The target is a bacterial peptidase C51 domain-containing protein, or possibly one domain of it, with the sequence: MSQPYIKVLNRTDPNRCNCVKYARSKVSSLPYGLWTLWSKKRSINSQKPKKYSVAIMNVGFWGHVGFVKKVGSNHLTIREANYKSCTITERHDTAKALKIIGYYAK

The starting binder is a nanobody (VHH) of 123 residues: QVQLVESGGGLVQAGGSLRLSCAASGATSSIPLMTWFRQAPGKEREFVAAVIVSSGSTTYLPSVKGRFTISRDNAKNTVYLQMSSLKPEDTAVYYCGGLALVNGDPDNPIFYWGQGTQVTVSS

Co-folded model of the target and the binder:
Amino acid sequence: MSQPYIKVLNRTDPNRCNCVKYARSKVSSLPYGLWTLWSKKRSINSQKPKKYSVAIMNVGFWGHVGFVKKVGSNHLTIREANYKSCTITERHDTAKALKIIGYYAK
Amino acid sequence: QVQLVESGGGLVQAGGSLRLSCAASGATSSIPLMTWFRQAPGKEREFVAAVIVSSGSTTYLPSVKGRFTISRDNAKNTVYLQMSSLKPEDTAVYYCGGLALVNGDPDNPIFYWGQGTQVTVSS
Repeated sequence: MSQPYIKVLNRTDPNRCNCVKYARSKVSSLPYGLWTLWSKKRSINSQKPKKYSVAIMNVGFWGHVGFVKKVGSNHLTIREANYKSCTITERHDTAKALKIIGYYAK
Repeated sequence: QVQLVESGGGLVQAGGSLRLSCAASGATSSIPLMTWFRQAPGKEREFVAAVIVSSGSTTYLPSVKGRFTISRDNAKNTVYLQMSSLKPEDTAVYYCGGLALVNGDPDNPIFYWGQGTQVTVSS
């Protein structure tokens, strides 16, 4: 069983302070106007995790997004900007623990 | 820069009504999202209502849905919160918030806060 983790990947990415810009740098078709959790929810088109999709996370009024790097049997590996202030991080955990409520897959 | 000024707060009895106003000034060309938040003493600021300017779409905190209405004057950069059936638990400082886009970039929002207006609901 893999254990949950978080690690800092870098502090130099030009999109490190903006989760949506970072996710779009990985998934160029991500819709614009993803400012709040409400608007981010409207981008959800899948409830199934998919490698190289964008995960939408319920983390307060603004919400959050991350790039799905790997899909395991019970865990996901996501890469995201600004989970830790102005850094690129990688997290590995269950969809529930990551507070994922859906995905944008293209 | 955008400045937001709230007005219309005051003391009202339970079951009463108030209308809050929020006037936006400064960079008036693009504030695609207007909001109301509130903060009661000792509590975190909580979302109340929002309107998307282009579509008129609204969303509300569940506990105020059906009692509060957010609206916007198309000719003015002004947003309103009509509050009805007020309860003591609605007592808070109400803050207007507006989302503007830096250089029109839809991925680069800046959120501006007003200074707040006090609403006190007595039983």

The site on the target combines helical residues (V20, K21, R24, W38, S39, R42) with loop residues (N18, Y32, W35, T36, F61, W62), and is rich in aromatic rings and positive charge. In the starting design, the binder's CDR2 lies against target W38, its framework residues F37 and F47 meet F61, and P32 of CDR1 rests on W35. CDR3 covers Y32, W35 and W62 and forms salt bridges with K21 and R24.

Numbering runs sequentially along each chain and follows no antibody scheme. Every mutation is in the binder, and each variant is compared with the reference, the best design up to that point. All structures and effects on binding reported here come from computation, and none has been measured.

S57->Y + T58->I + L101->F is computed to be strongly unfavorable. In the reference, S57 of CDR2 lies against target W38, T58 grazes the same ring, and L101 of CDR3 contacts target W35. The variant has no reliable pose. Larger rings may crowd the two tryptophans, but the mutations cannot be judged separately.

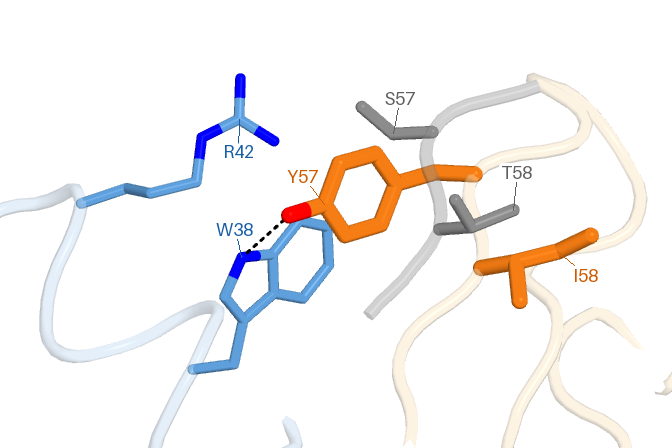
S57->Y and T58->I near target W38 and R42, with old side chains in gray, new ones in orange and target residues in blue. Each close-up shows one of several predicted models, with close polar atoms joined by dashes; only those that persist from model to model count as bonds in the text.

L101->I + D107->Q + F111->L comes out far behind in the prediction, with no dependable placement on the target. These CDR3 residues originally serve different patches: L101 meets target W35, F111 meets W62, and D107 lies against K21 and Y32 while forming a salt bridge with R24 and a backbone hydrogen bond to N18. Glutamine removes the charge and leucine the aromatic ring, and either loss could contribute.

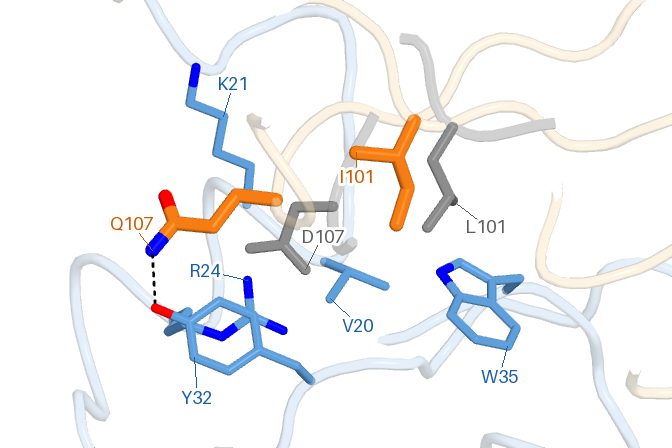
D107->Q and L101->I with target V20, K21, R24, Y32 and W35.

F111->I is inferior by the score. Isoleucine still reaches target W62 and adds F61, while binder P109 gains contact with W62. However, binder F47 loses target F61, S57 loses W38, and D107 loses Y32. Replacing a flat ring with a branched side chain appears to shift the binder, loosening contacts well away from the mutation.

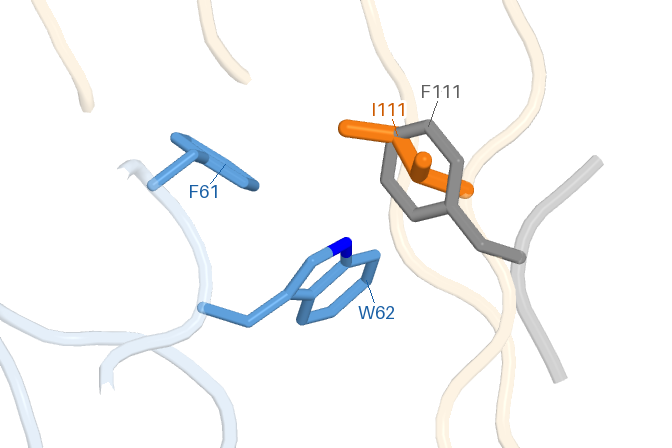
F111->I beside target F61 and W62.

T58->F leaves the score essentially unchanged. Phenylalanine, like threonine, only brushes target W38, although neighboring binder S57 gains a hydrogen bond to target R42. The position seems too peripheral for added bulk to matter, and the mutation is not kept.

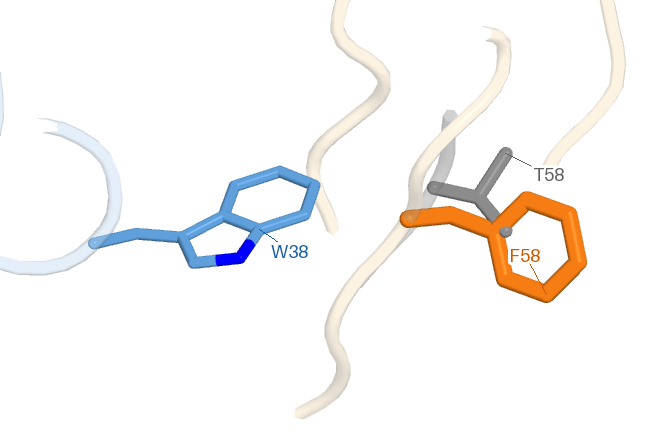
T58->F near target W38.

T58->I + D107->W + F111->M is markedly inferior by the score. The model cannot place this variant with confidence. Besides altering the marginal position 58, it removes the carboxylate paired with target R24 and the ring lying against target W62, which are the more plausible sources of the loss.

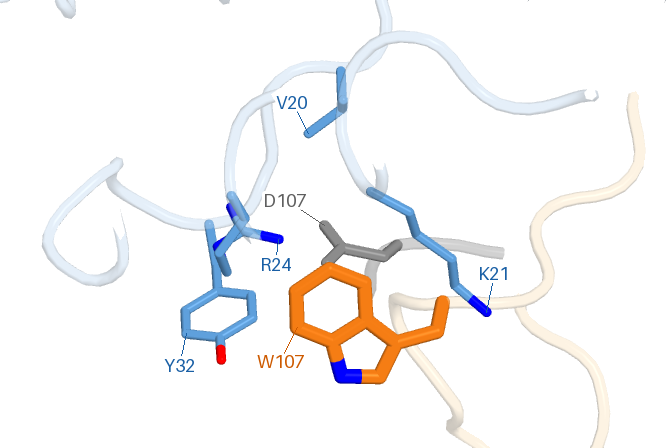
D107->W with target V20, K21, R24 and Y32, the variant being laid onto the earlier design's pose.

D107->S on its own is computed to be highly unfavorable. No trustworthy pose remains. Serine could in principle preserve the backbone hydrogen bond to target N18, but it has no charge to offer R24 and less surface for K21 and Y32. This suggests that the aspartate side chain is an anchor, consistent with the poor results of the variants carrying glutamine or tryptophan here.

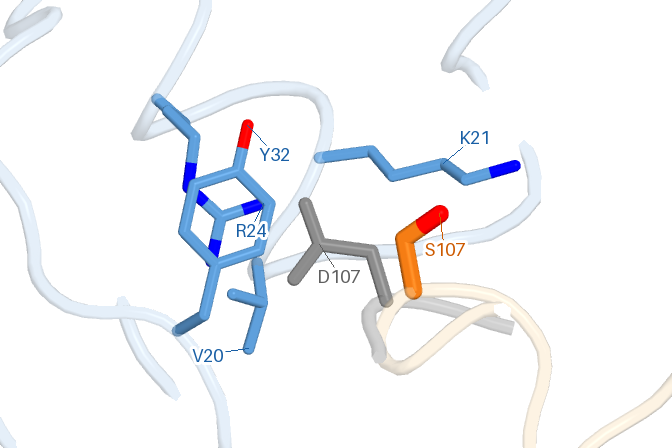
D107->S with target V20, K21, R24 and Y32.

F111->W comes out behind in the prediction. The original phenylalanine rests against target W62, whereas the tryptophan variant has no well-defined pose. Since both a larger aromatic and the smaller isoleucine fall short, the position probably selects for the size and shape of phenylalanine as well as for hydrophobicity.

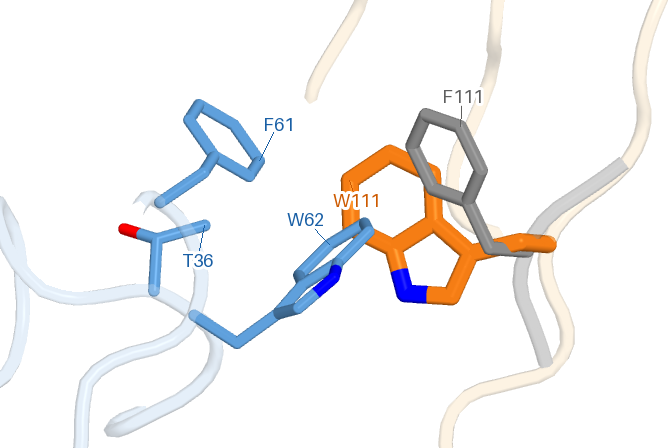
F111->W with target T36, F61 and W62.

For P32->A + L101->D + F111->E, the computed effect is severely unfavorable. Binder P32 and L101 had flanked target W35 and F111 had covered W62, but the variant's position is now uncertain. Shortening the proline removes nonpolar surface, and acids set against tryptophans would be costly to strip of water. The individual contributions remain unresolved.

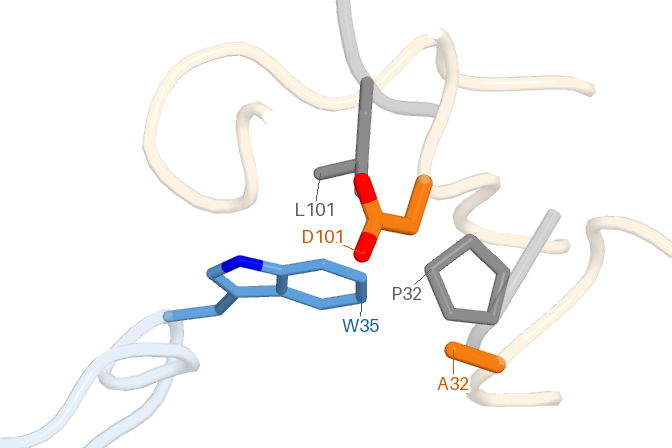
P32->A and L101->D around target W35.

L99->V falls far behind in the prediction. Leucine at this CDR3 position contacts target W35, and with valine the complex is no longer modelled reliably. Valine is one carbon shorter and branches nearer the backbone, so even this conservative exchange may leave a gap or disturb the loop.

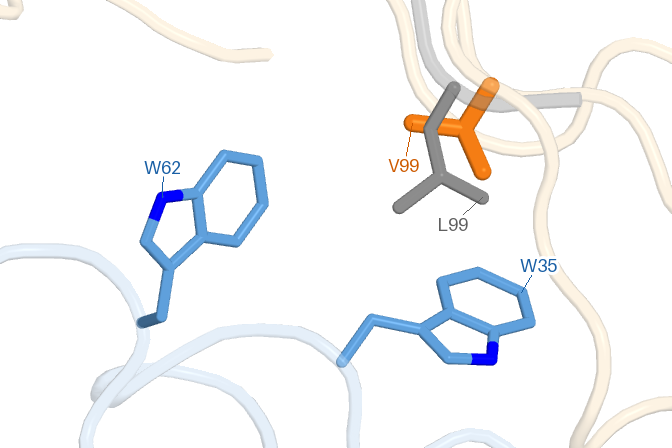
L99->V with target W35 and W62.

L33->K is greatly inferior by the score. L33 of CDR1 makes only glancing contact with target T36 and W38, yet the lysine variant lacks a credible pose. Such light contacts do not explain so large an effect. The leucine may support the binder's own loops, or a positive charge may be poorly tolerated near an already basic site.

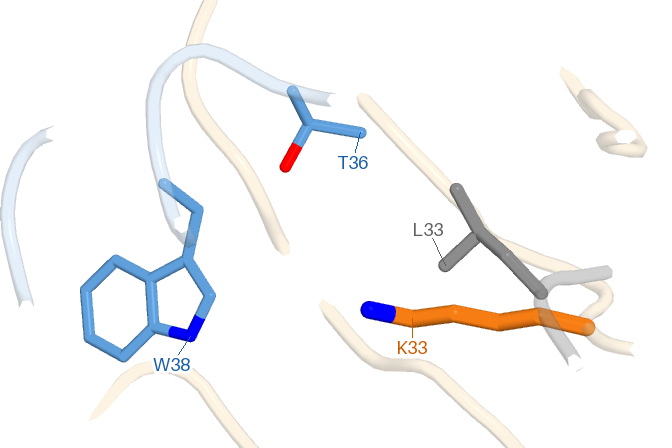
L33->K near target T36 and W38.

T59->N is computed to be favorable and becomes the new reference. Threonine and asparagine both lie against target W38 from CDR2, so the contacts do not reveal the source of the gain. One possibility is that the planar amide fits the indole ring better than the branched threonine does.

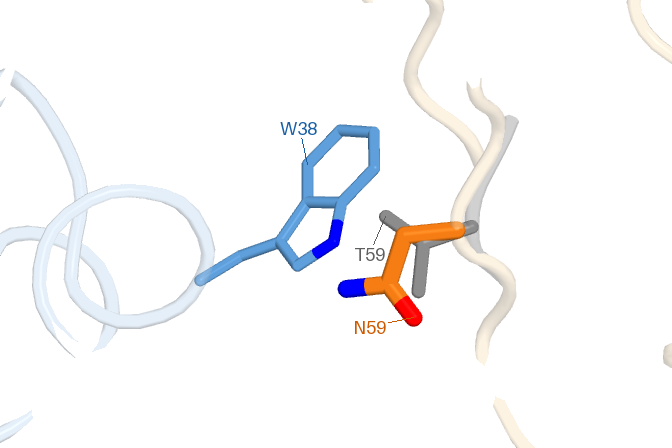
T59->N against target W38.

S57->A + T58->V + L101->F, made on the N59 background, comes out a long way behind in the prediction. A57 still meets target W38, V58 still skims it, and F101 contacts target W35 as leucine did. Keeping the same partners is evidently not enough. L101->F also appears in an earlier poor variant and is a reasonable suspect, although it is never tested alone.

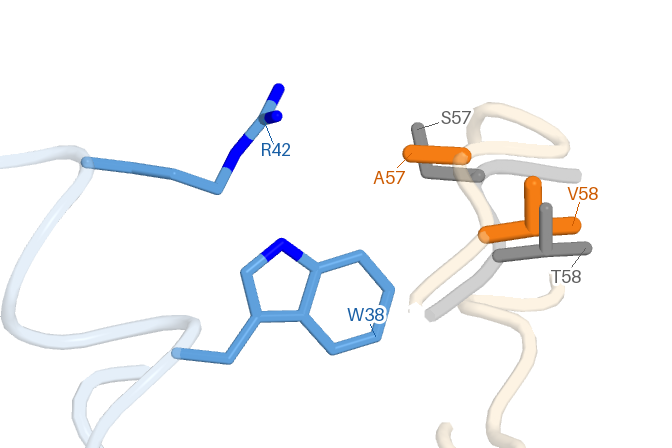
S57->A and T58->V near target W38 and R42.

S57->F + T58->I + D105->W is computed to be unfavorable. F57 retains the contact with target W38, but neither I58 nor W105 touches the target consistently. The clearest change is the loss of the salt bridge between D105 of CDR3 and target K21, a likely cost, though the other mutations may share in it.

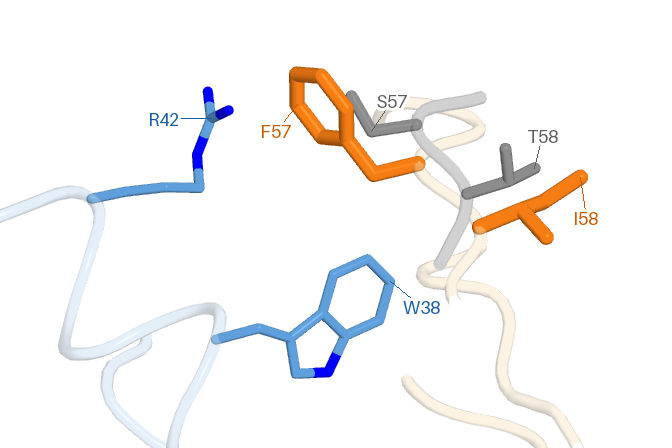
S57->F and T58->I with target W38 and R42.

P109->F is superior by the score and joins N59 in the reference. Proline at this CDR3 position contacts target W35, whereas phenylalanine reaches both W35 and W62. Binder L99 gives up a contact with W62 that it makes in the preceding reference. A ring spanning the two tryptophans plausibly buries enough nonpolar surface to outweigh that loss.

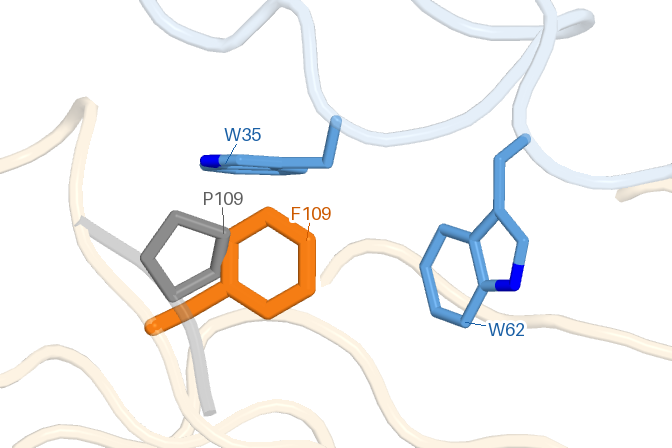
P109->F with target W35 and W62.

P106->R comes out level in the prediction and is not adopted. Arginine preserves both the contact with target Y32 and the backbone hydrogen bond to W35, and binder N108 gains a hydrogen bond to target N18. The position seems tolerant, perhaps because the main chain makes the polar contact and arginine's aliphatic stem can stand in for the proline ring.

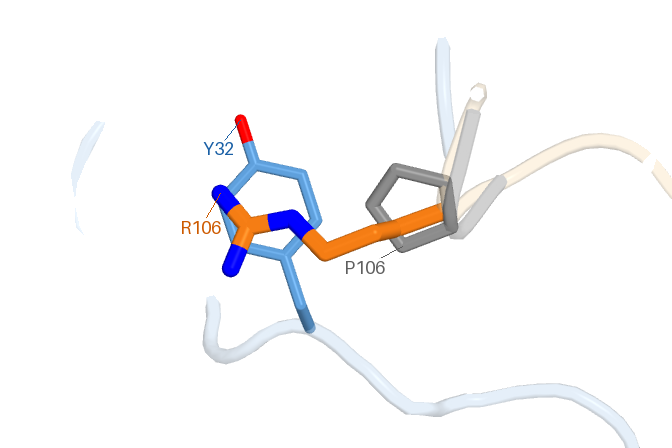
P106->R beside target Y32.

With A50->P + S57->R + N108->G, the design is inferior by the score. In CDR2, P50 adds target F61 to its contact with W38, and R57 stays on W38 but brings a positive charge close to target R42. In CDR3, G108 grazes target N18, where asparagine had grazed K21. Binder L99 and L101 gain contact with W62 and W35, respectively, but L33 loses a contact it has acquired with W35, F37 loses F61, and P106 loses its backbone hydrogen bond to W35. Charge repulsion and altered loop geometry are both possible causes.

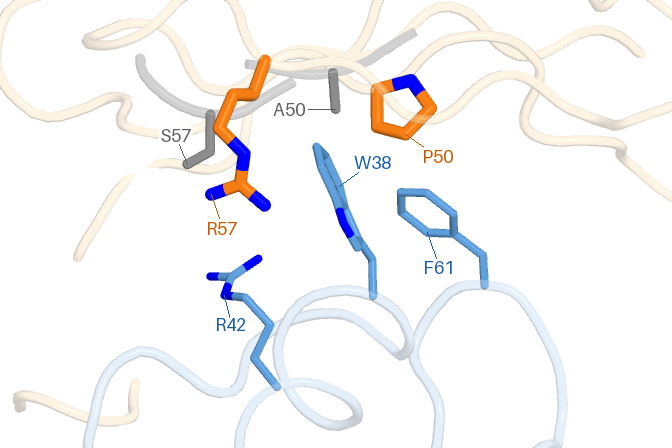
S57->R and A50->P with target W38, R42 and F61.

N59->S is computed to be unfavorable, so asparagine stays. Serine still touches target W38, leaving the contacts uninformative. Because asparagine outperforms both serine and threonine, polarity alone seems insufficient, and the reach or flatness of the amide may be what counts.

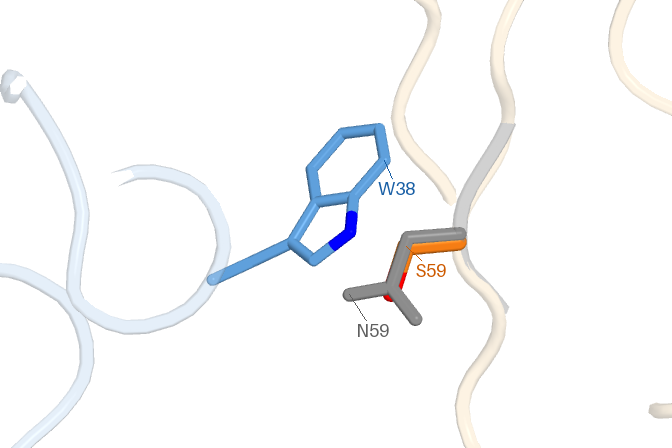
N59->S against target W38.

I52->M + T58->M + N108->D comes out ahead in the prediction, and all three mutations enter the reference. In CDR2, M52 extends beyond isoleucine's contact with target W38 to S39 and R42, while M58 remains at the fringe of W38. In CDR3, D108 turns a glancing contact with target K21 into a salt bridge. Binder L101 gains contact with target W35 as L33 loses it. The longer, flexible methionine at 52 and the added charge pair are both credible explanations, but neither is isolated.

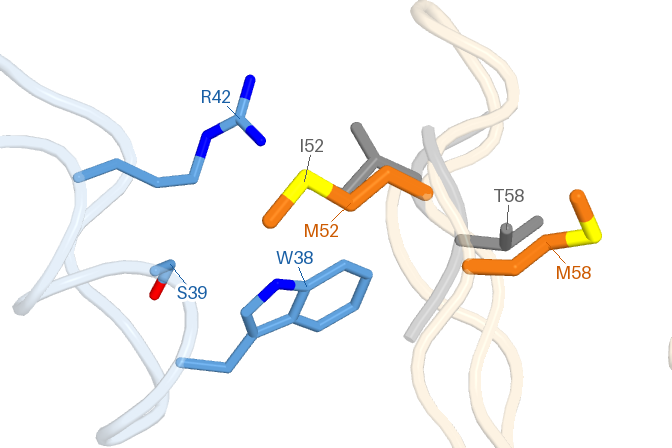
I52->M and T58->M with target W38, S39 and R42.

S57->D is neutral by the score, and serine is retained. Aspartate keeps the contact with target W38 and adds a salt bridge to R42. The cost of desolvating the acid may cancel the attraction, so a new charge pair does not guarantee a predicted gain.

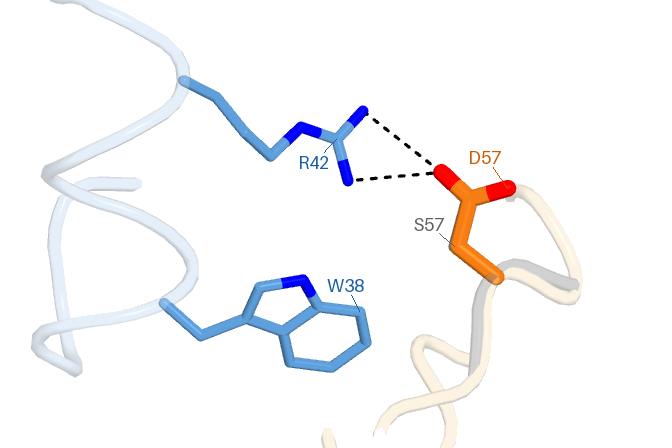
S57->D with target W38 and R42.

The best design overall carries I52->M + T58->M + T59->N + N108->D + P109->F. It is far superior to the start by the score, and its interface is modelled with confidence. Its sequence is: QVQLVESGGGLVQAGGSLRLSCAASGATSSIPLMTWFRQAPGKEREFVAAVMVSSGSMNYLPSVKGRFTISRDNAKNTVYLQMSSLKPEDTAVYYCGGLALVNGDPDDFIFYWGQGTQVTVSS

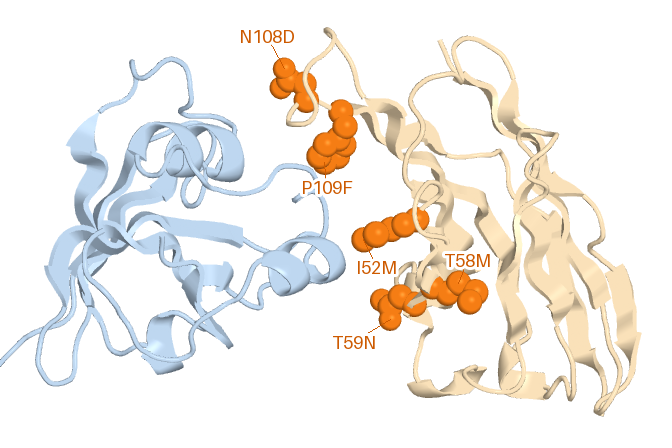
The final complex, with the target in pale blue, the binder in pale orange and the side chains that differ from the start as orange spheres.

Taken together, the predictions favor a binder that fits closely around the target's aromatic rings and answers its basic residues with acids. Target W35 is enclosed by binder P32, L99, L101 and F109, with a backbone hydrogen bond from position 106. Leucine is preferred to valine at 99, and phenylalanine at both 109 and 111 suits target W62, while framework F37 and F47 cover F61. Around target W38, the favored arrangement is L33, A50, a small residue at 57, asparagine at 59 and methionine at 52, the last supported only in combination. On the charged side, aspartate at 107 pairs with target R24 and appears especially important, and aspartates at 105 and 108 pair with K21. Positions 58 and 106 seem to allow more freedom.

The predictions argue against removing the acid at 107, shortening L99, resizing F111 or placing lysine at 33. With less certainty, since the evidence comes from combined mutations, they also disfavor replacing L101 or D105, setting acids against target W35 and W62, and bringing a positive charge near target R42.